The target was the bacterial UPF0102 protein AKJ08_1667.

Target sequence: MSRAPARPSERRARGLAAEARAAAWLEEQGWEILDRNHVCRRGEVDIVASKGDTLVFVEVRSRTGTGFGHPLESISFRKRRRVIAAATDWAVRANLLNQRFIRFDVITVIDRGEGEDELHWIEGAFDAEGAC

Starting binder sequence: PAFKFSPATQKAIQKLMKIVDRLVESAEEEDEEEEEEEEEEEEEEEEEAEENAEENAEIKKELEKLLEAVETEGFSPGLKQWVRFLLAVIKDAQ

Folding the sequences together gives this model.
Amino acid sequence: MSRAPARPSERRARGLAAEARAAAWLEEQGWEILDRNHVCRRGEVDIVASKGDTLVFVEVRSRTGTGFGHPLESISFRKRRRVIAAATDWAVRANLLNQRFIRFDVITVIDRGEGEDELHWIEGAFDAEGAC
Amino acid sequence: PAFKFSPATQKAIQKLMKIVDRLVESAEEEDEEEEEEEEEEEEEEEEEAEENAEENAEIKKELEKLLEAVETEGFSPGLKQWVRFLLAVIKDAQ
């Protein structure tokens, strides 16, 4: 808990660190990182990875402090649309749109302080069983 | 690299990208070009998506037309899956 809110540059640094840890985790799980921080006019995707015939687009979230609990499973409607749009742009440019199964995941990295991290990986976070 | 998309597939992809652009525009209330996403708490929609319900209905209609065309022309499963994901995103907004 800080006496003043974190500055934007500090928040960006935490996000970059969380993204790097998520990418390393995915590599440990056997995924090949194809791209990171893909930004286009339509939005952005934090990590693009593949394993076998599956292409996964991952949104990375970071949290700090002792207020851990449940990983954030809900991602705002706008954020989901932007992630999917940027992923579509990436897949079209990479010519993979017709060649892979697609999945959208969320990885939350919780900084416990003192160099300790907790990582929660939600596979298929955009899978809306009730939506289809 | 030279992609092996037929002219019909290229057209479907172009339509998909236009629909994706509209999807982003309908959600594009963000003043925050560079949002800092410290997700310590669910950032509850601060402005509620004002419910672009009418625009979402138009986008859904266009996606349904694209899906029908993709199914009729025998396009690959990947393109179908992508259109279905976009439809799910629109339905999830209800």
């Amino acid at each position: 808990m800080s006496r003043a809110p974190a500055r934007p540059s500090e928040r960006r640094a935490r996000g970059l660190a969380a993204e790097a840890r998520a990418a390393a985790w995915l590599e440990e799980q056997g995924w090949e990182i194809l791209d990171r921080n893909h930004v286009c006019r339509r939005g952005e995707v934090d990590i693009v990875a593949s394993k076998g015939d599956t292409l996964v687009f991952v949104e990375v979230r970071s949290r700090t402090g002792t207020g851990f609990g449940h990983p954030l499973e809900s991602i705002s409607f706008r954020k989901r649309r932007r992630v999917i749009a940027a992923a579509t742009d990436w897949a079209v440019r990479a010519n993979l749109l017709n060649q892979r199964f697609i999945r959208f995941d969320v990885i939350t990295v919780i900084d416990r302080g003192e160099g300790e991290d907790e990582l929660h990986w939600i596979e298929g976070a955009f899978d809306a069983e009730g939506a289809c | 690299p030279a992609f092996k998309f037929s002219p019909a597939t290229q057209k479907a992809i172009q339509k998909l990208m236009k629909i994706v652009d509209r999807l982003v525009e309908s959600a594009e209330e963000e003043d925050e070009e560079e949002e800092e996403e410290e997700e310590e708490e669910e950032e509850e929609e601060e402005e509620e998506a004002e419910e672009n319900a009418e625009e979402n209905a138009e986008i859904k209609k266009e996606l349904e037309k694209l899906l029908e065309a993709v199914e009729t022309e025998g396009f690959s499963p990947g393109l179908k899956q992508w259109v279905r994901f976009l439809l799910a995103v629109i339905k999830d907004a209800q």

All structures and outcomes reported here were computed predictions, not measurements.

Leu23→Met + Gly78→Pro merited attention because it improved predicted binding. In binder helix 3, Gly78 had only grazed target Leu97 and Asn98, whereas proline lay against the whole stretch from Asn98 to Phe101. In helix 1, Met23 still rested on target Arg81 but lost a backbone hydrogen bond as the pose shifted. The rigid proline ring plausibly supplied useful surface, although neither mutation was tested alone. This design became the parent sequence.

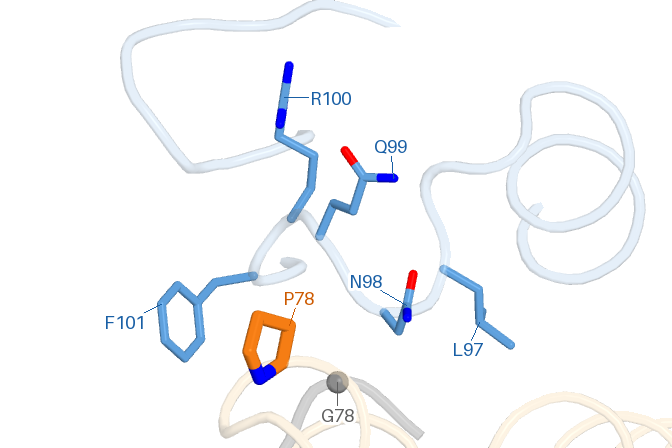
Gly78→Pro beside target Leu97 to Phe101, with the old side chain gray, the new one orange and target residues blue. Only one of the repeated predictions is pictured each time, with dashes for its possible hydrogen bonds; some don't hold up in repeat predictions, and the text doesn't count them.

The modelled grip of the Val20→Gln + Gln81→Arg variant loosened. Binder Gln20 exchanged valine's packing against target Thr88 for a hydrogen bond. The new arginine lost Gln81's hydrogen bond to the backbone of target Ile102 and scarcely reached Phe101. The binder shifted, perhaps because both positions fitted less closely, and the parent sequence was retained.

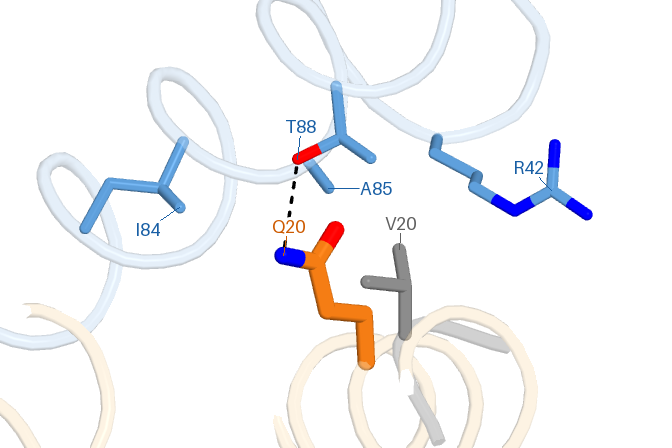
Val20→Gln near target Ile84, Ala85 and Thr88.

With Met23→Glu + Pro78→Ala + Ala93→Phe + Gln94→Asn installed, the binder was predicted to be far inferior, and the design was discarded. No reliable pose emerged, so the new contacts were unknown. Shrinking Pro78 may have cost its contact with target Asn98 to Phe101, but Met23, which had leaned on target Arg81, was also replaced, as were two binder residues without stable contacts.

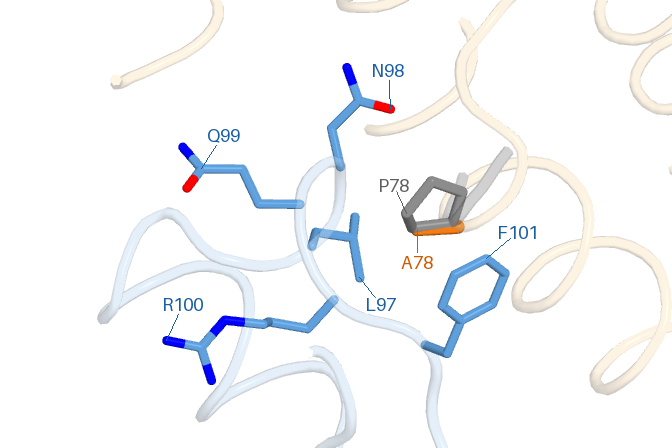
Pro78→Ala with target Leu97 to Phe101.

The Pro78→Val + Gln81→Phe variant lost predicted affinity and was set aside. Valine reached the same target residues as proline. Phenylalanine lay against target Phe101 and Ile102, but its ring could not reproduce glutamine's hydrogen bond to the Ile102 backbone. That loss, or the loss of proline's rigidity, may have contributed.

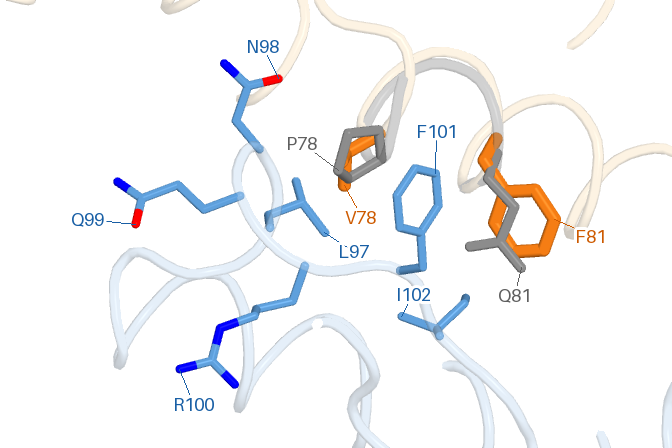
Pro78→Val + Gln81→Phe along target Leu97 to Ile102.

The Phe5→Ile + Met17→Gln variant's engagement with the target intensified in the prediction. Phe5 had rested on target Asn95 and Asn98, while isoleucine only brushed Asn98 and Gln99. Gln17 kept methionine's contact with target Val92 but not with Arg42. These sparser contacts did not explain the gain, which may have come from new backbone hydrogen bonds joining binder Phe3 and Met23 to target Gln99 and Arg81, respectively. Both mutations entered the parent sequence.

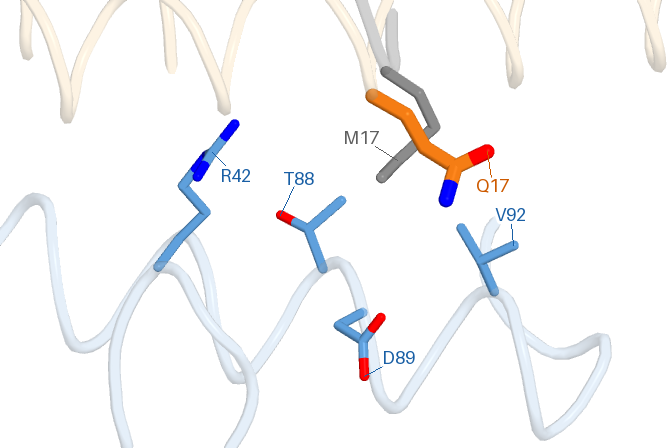
Met17→Gln among target Arg42, Thr88, Asp89 and Val92.

Ala2→Asn + Lys65→Thr + Trp82→Phe + Ala93→Ser was of interest because it strengthened computed binding. Phe82 retained tryptophan's contacts with target Thr88, Leu97 and Ile102, giving up Phe57 and Ala87. Where both alanines had made glancing contacts, Asn2 formed a backbone hydrogen bond to target Gln99, and Ser93 met target Phe77 and hydrogen-bonded to Arg81. Binder position 65 stayed outside the interface. The added polar contacts, including a salt bridge from binder Asp21 to target Arg41, may have helped, but no single mutation could be credited. All four were carried forward.

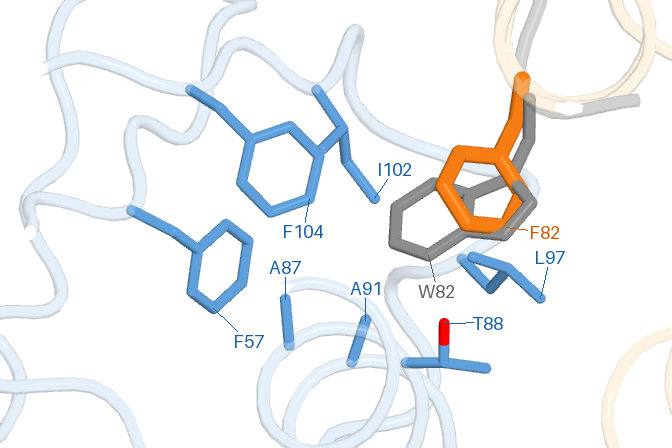
Trp82→Phe among target Phe57, Ala87, Thr88, Leu97 and Ile102.

The predicted grip of the Glu30→Ala + Ile90→Val variant neither tightened nor loosened. Binder position 30 had no stable partner before or after, and valine gave up only a marginal contact with target Arg81. Both positions appeared peripheral, and the parent sequence stood.

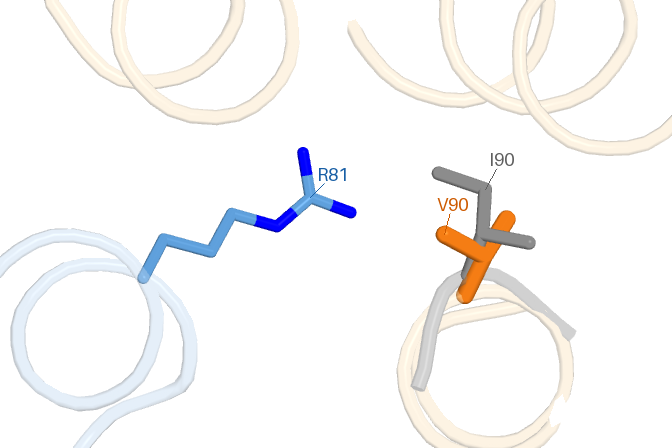
Ile90→Val near target Arg81.

With Glu30→Ala + Leu86→Asn in place, the binder was modelled as far inferior and was not pursued. Leu86 had only skimmed target Ile84. Asparagine hydrogen-bonded to target Thr88, but the pose moved and helix 1 lost contacts with target Val92, Ile84 and Arg41. Since Ala30 again touched nothing and had just been tolerated, the likelier cause was a polar amide disturbing hydrophobic packing around binder position 86.

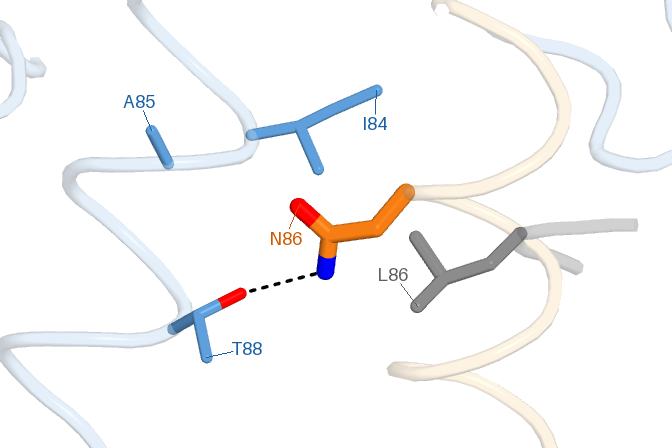
Leu86→Asn facing target Ile84, Ala85 and Thr88.

The Glu30→Ala + Gln81→Ser variant kept its predicted affinity, without replacing the parent sequence. Ala30 lightly touched target Arg78, and Ser81 still met target Phe101 but lost the hydrogen bond to Ile102. That bond therefore seemed dispensable, so the earlier setbacks involving binder position 81 more probably reflected bulk or the accompanying mutations.

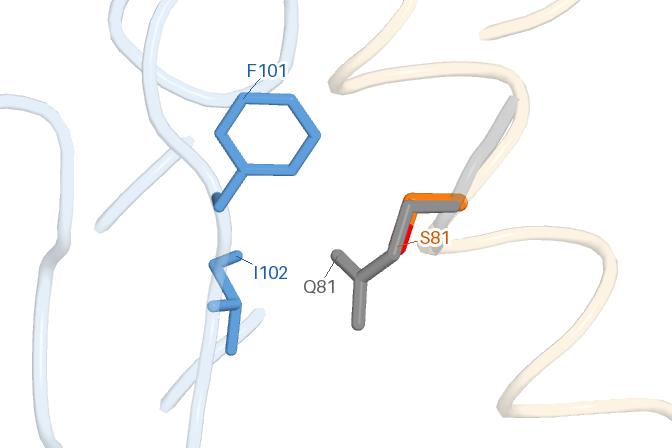
Gln81→Ser beside target Phe101 and Ile102.

The Phe85→Arg + Ser93→Ala variant's modelled engagement faded sharply. Phe85 had covered a hydrophobic patch formed by target Ile84, Phe104 and Phe126. Arginine instead made a salt bridge to target Asp127 and a hydrogen bond to the Ile102 backbone, in an altered pose. Ala93 kept its contact with target Phe77 but lost the bond to Arg81. The new polar contacts apparently could not replace the aromatic packing, and neither mutation was kept.

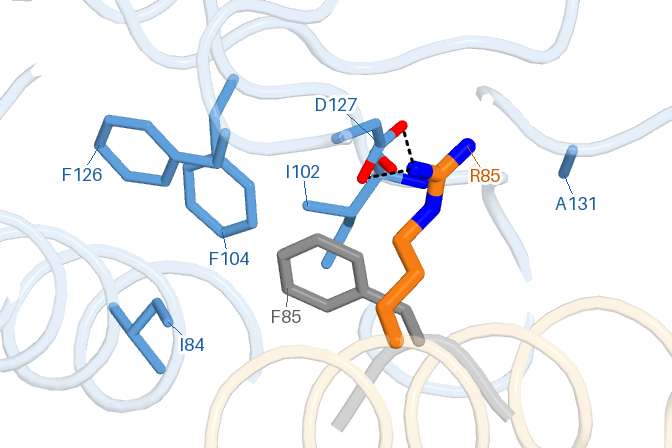
Phe85→Arg among target Ile84, Ile102, Phe104, Phe126 and Asp127.

Val24→Asp + Glu30→Pro + Phe85→Leu + Ser93→Ala deserved a look because it impaired predicted binding. Asp24 stayed against target Arg42 and Arg82 without forming a salt bridge, and traded Arg81 for Ala85. Leu85 reached only Phe104 of the target's hydrophobic patch, Ala93 again lacked serine's hydrogen bond, and Pro30 made no lasting contact. Poorer coverage of the patch was one possible cause among several. The design was dropped.

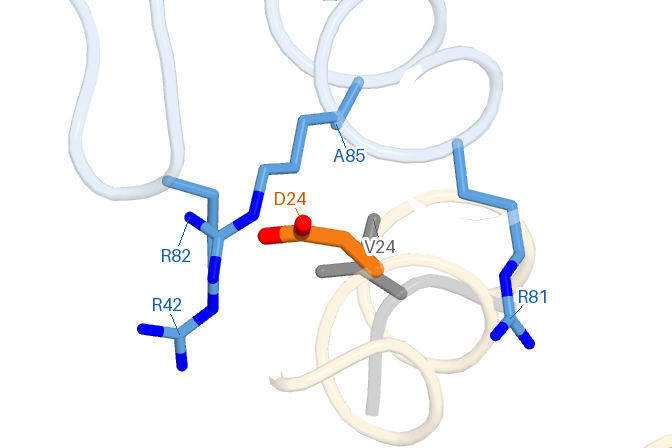
Val24→Asp near target Arg42, Arg81, Arg82 and Ala85.

The computed grip of the Gln14→Ala + Glu30→Ala variant was essentially unchanged, and the parent sequence remained. Neither position engaged the target consistently, before or after. The salt bridge from binder Asp21 to target Arg41 disappeared, which suggested that it contributed little.

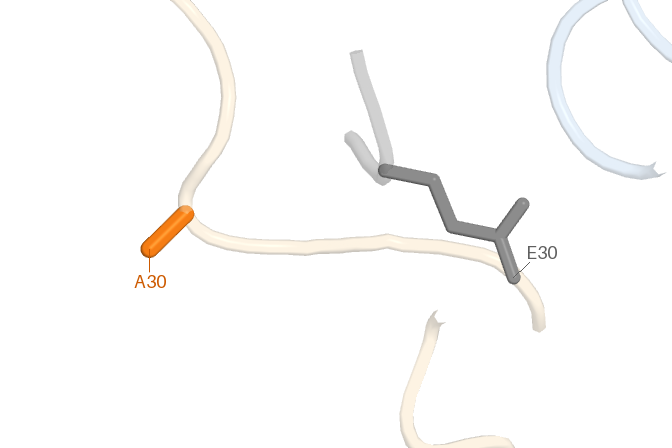
Glu30→Ala, with the old binder overlaid on the new pose and no target residue near enough to draw.

With Ile13→Met + Glu25→Asn + Glu28→Val + Phe82→Ile introduced, the binder was expected to be far inferior and was rejected. Of phenylalanine's target partners, Ile82 kept Ile102 but lost Thr88 and Leu97, while Met13 kept target Leu97 but lost Val92. Asn25 forfeited the salt bridge to target Arg42, and Val28 lost faint contacts with target Arg78 and Arg82. The pose shifted, probably because hydrophobic fit and charge pairing suffered together.

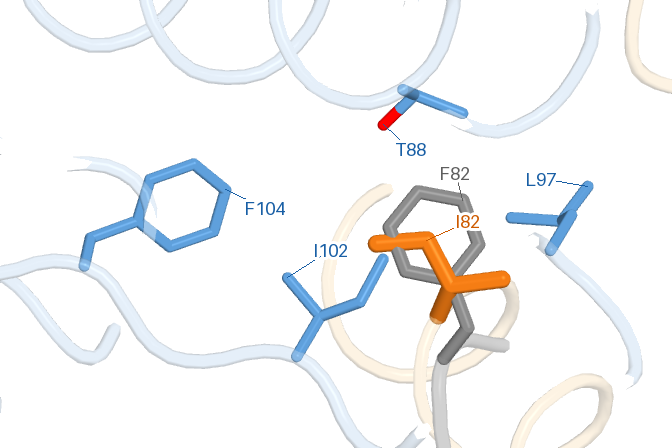
Phe82→Ile among target Thr88, Leu97, Ile102 and Phe104.

The Phe3→Arg + Ile5→Pro variant lost affinity in the model and was not adopted. Phe3 had held target Gln99 through packing and a backbone hydrogen bond, whereas arginine merely grazed target Asn95. Pro5, like isoleucine, made only slight contacts. The pair may have drawn the binder's N-terminal loop away from its anchor.

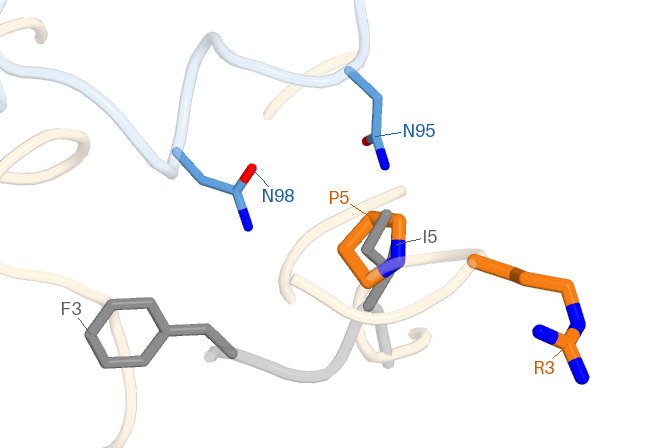
Phe3→Arg + Ile5→Pro near target Asn95 and Asn98, with the old binder overlaid on the new pose.

The Ser26→Arg + Ala27→Trp variant's predicted engagement faded. Where serine had lightly touched target Arg81, Arg26 brought a like charge close to it, and Trp27 lay on that same arginine instead of alanine's partner, target Arg78. Binder Asp21 also lost its salt bridge to target Arg42. Repulsion and crowding were both plausible causes, and the parent sequence was kept.

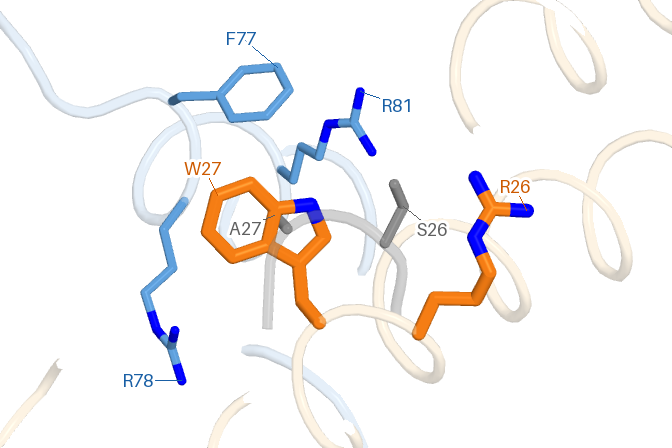
Ser26→Arg + Ala27→Trp beside target Phe77, Arg78 and Arg81.

Leu16→Thr + Asp92→Ile was notable because it weakened modelled binding. Thr16 sat more firmly on target Leu97 than leucine had, and Ile92 exchanged a salt bridge with target Arg80 for packing against Phe77 and Ala128. Binder Phe3 also let go of target Gln99. The extra packing seemingly did not repay these losses, and the pair was abandoned.

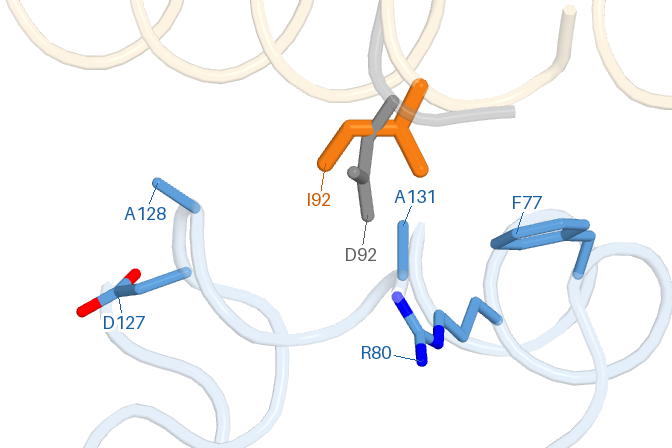
Asp92→Ile near target Phe77, Arg80 and Ala128.

The predicted grip of the Leu79→Ala + Phe85→Tyr variant loosened greatly, so it too was discarded. Ala79 kept leucine's contact with target Asn98 but lost Leu97, and binder Asp21 lost its salt bridges to target Arg41 and Arg42. Tyrosine touched the same target residues as phenylalanine. Burying its hydroxyl may have been costly, but the contacts did not establish which mutation mattered more.

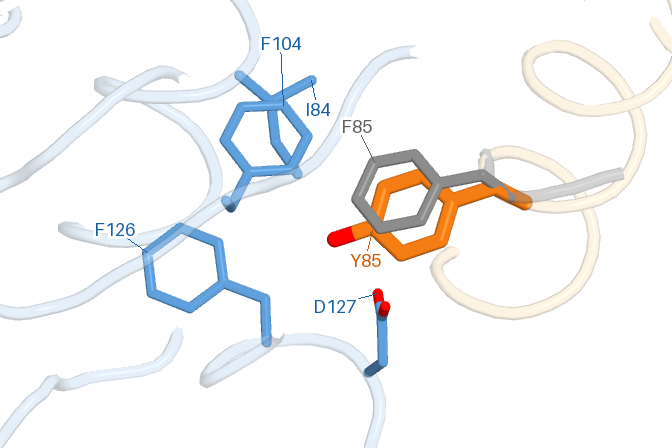
Phe85→Tyr among target Ile84, Phe104, Phe126 and Asp127.

With Lys4→Ser + Glu28→Leu installed, the binder was predicted to be equivalent. Ser4 gave up a faint contact with target Asn98, while Leu28 settled against target Arg78, which glutamate had only brushed. Neither original charge appeared important, and the parent sequence was left as it was.

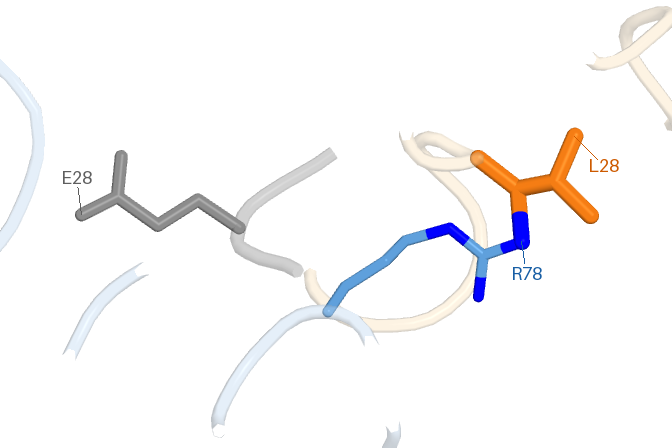
Glu28→Leu beside target Arg78, with the old binder overlaid on the new pose.

The best design overall carried Ala2→Asn + Phe5→Ile + Met17→Gln + Leu23→Met + Lys65→Thr + Gly78→Pro + Trp82→Phe + Ala93→Ser. It was predicted to bind far better than the starting design, through a confidently modelled interface.

Final binder sequence: PNFKISPATQKAIQKLQKIVDRMVESAEEEDEEEEEEEEEEEEEEEEEAEENAEENAEIKKELETLLEAVETEGFSPPLKQFVRFLLAVIKDSQ

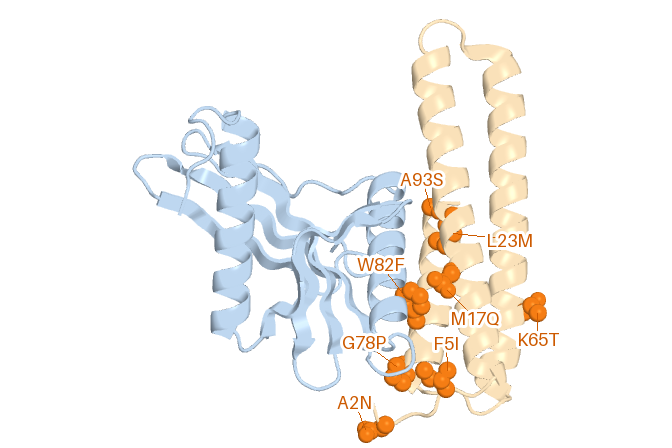
The final complex, with the target pale blue, the binder pale orange and side chains that differ from the start shown as orange spheres.

Although mutations were always tested in groups, the predictions favored a closely fitted hydrophobic face on binder helix 3. This placed Pro78 against target Asn98 to Phe101, Leu79 against target Leu97, Phe82 against target Thr88, Leu97 and Ile102, and Phe85 over target Ile84, Phe104 and Phe126. Helix 1 extended the face, with Ile13 on target Val92 and Leu97 and Val20 on target Ile84 and Ala85.

Around this core, the predictions favored acidic or small polar partners for the target's arginines: binder Asp21 and Glu25 for Arg42, Asp31 for Arg78, Asp92 for Arg80 and Ser93 for Arg81. They also favored an N-terminal loop making backbone hydrogen bonds to target Gln99. Binder positions 4, 14, 28, 30 and 90 tolerated substitution, and position 81 accepted glutamine or serine. Designs fared worse when they included smaller side chains at binder positions 79 or 85, a nonaromatic one at 82, polar groups at 20, 85 or 86, bulk at 27 or 81, or positive charge beside target Arg81.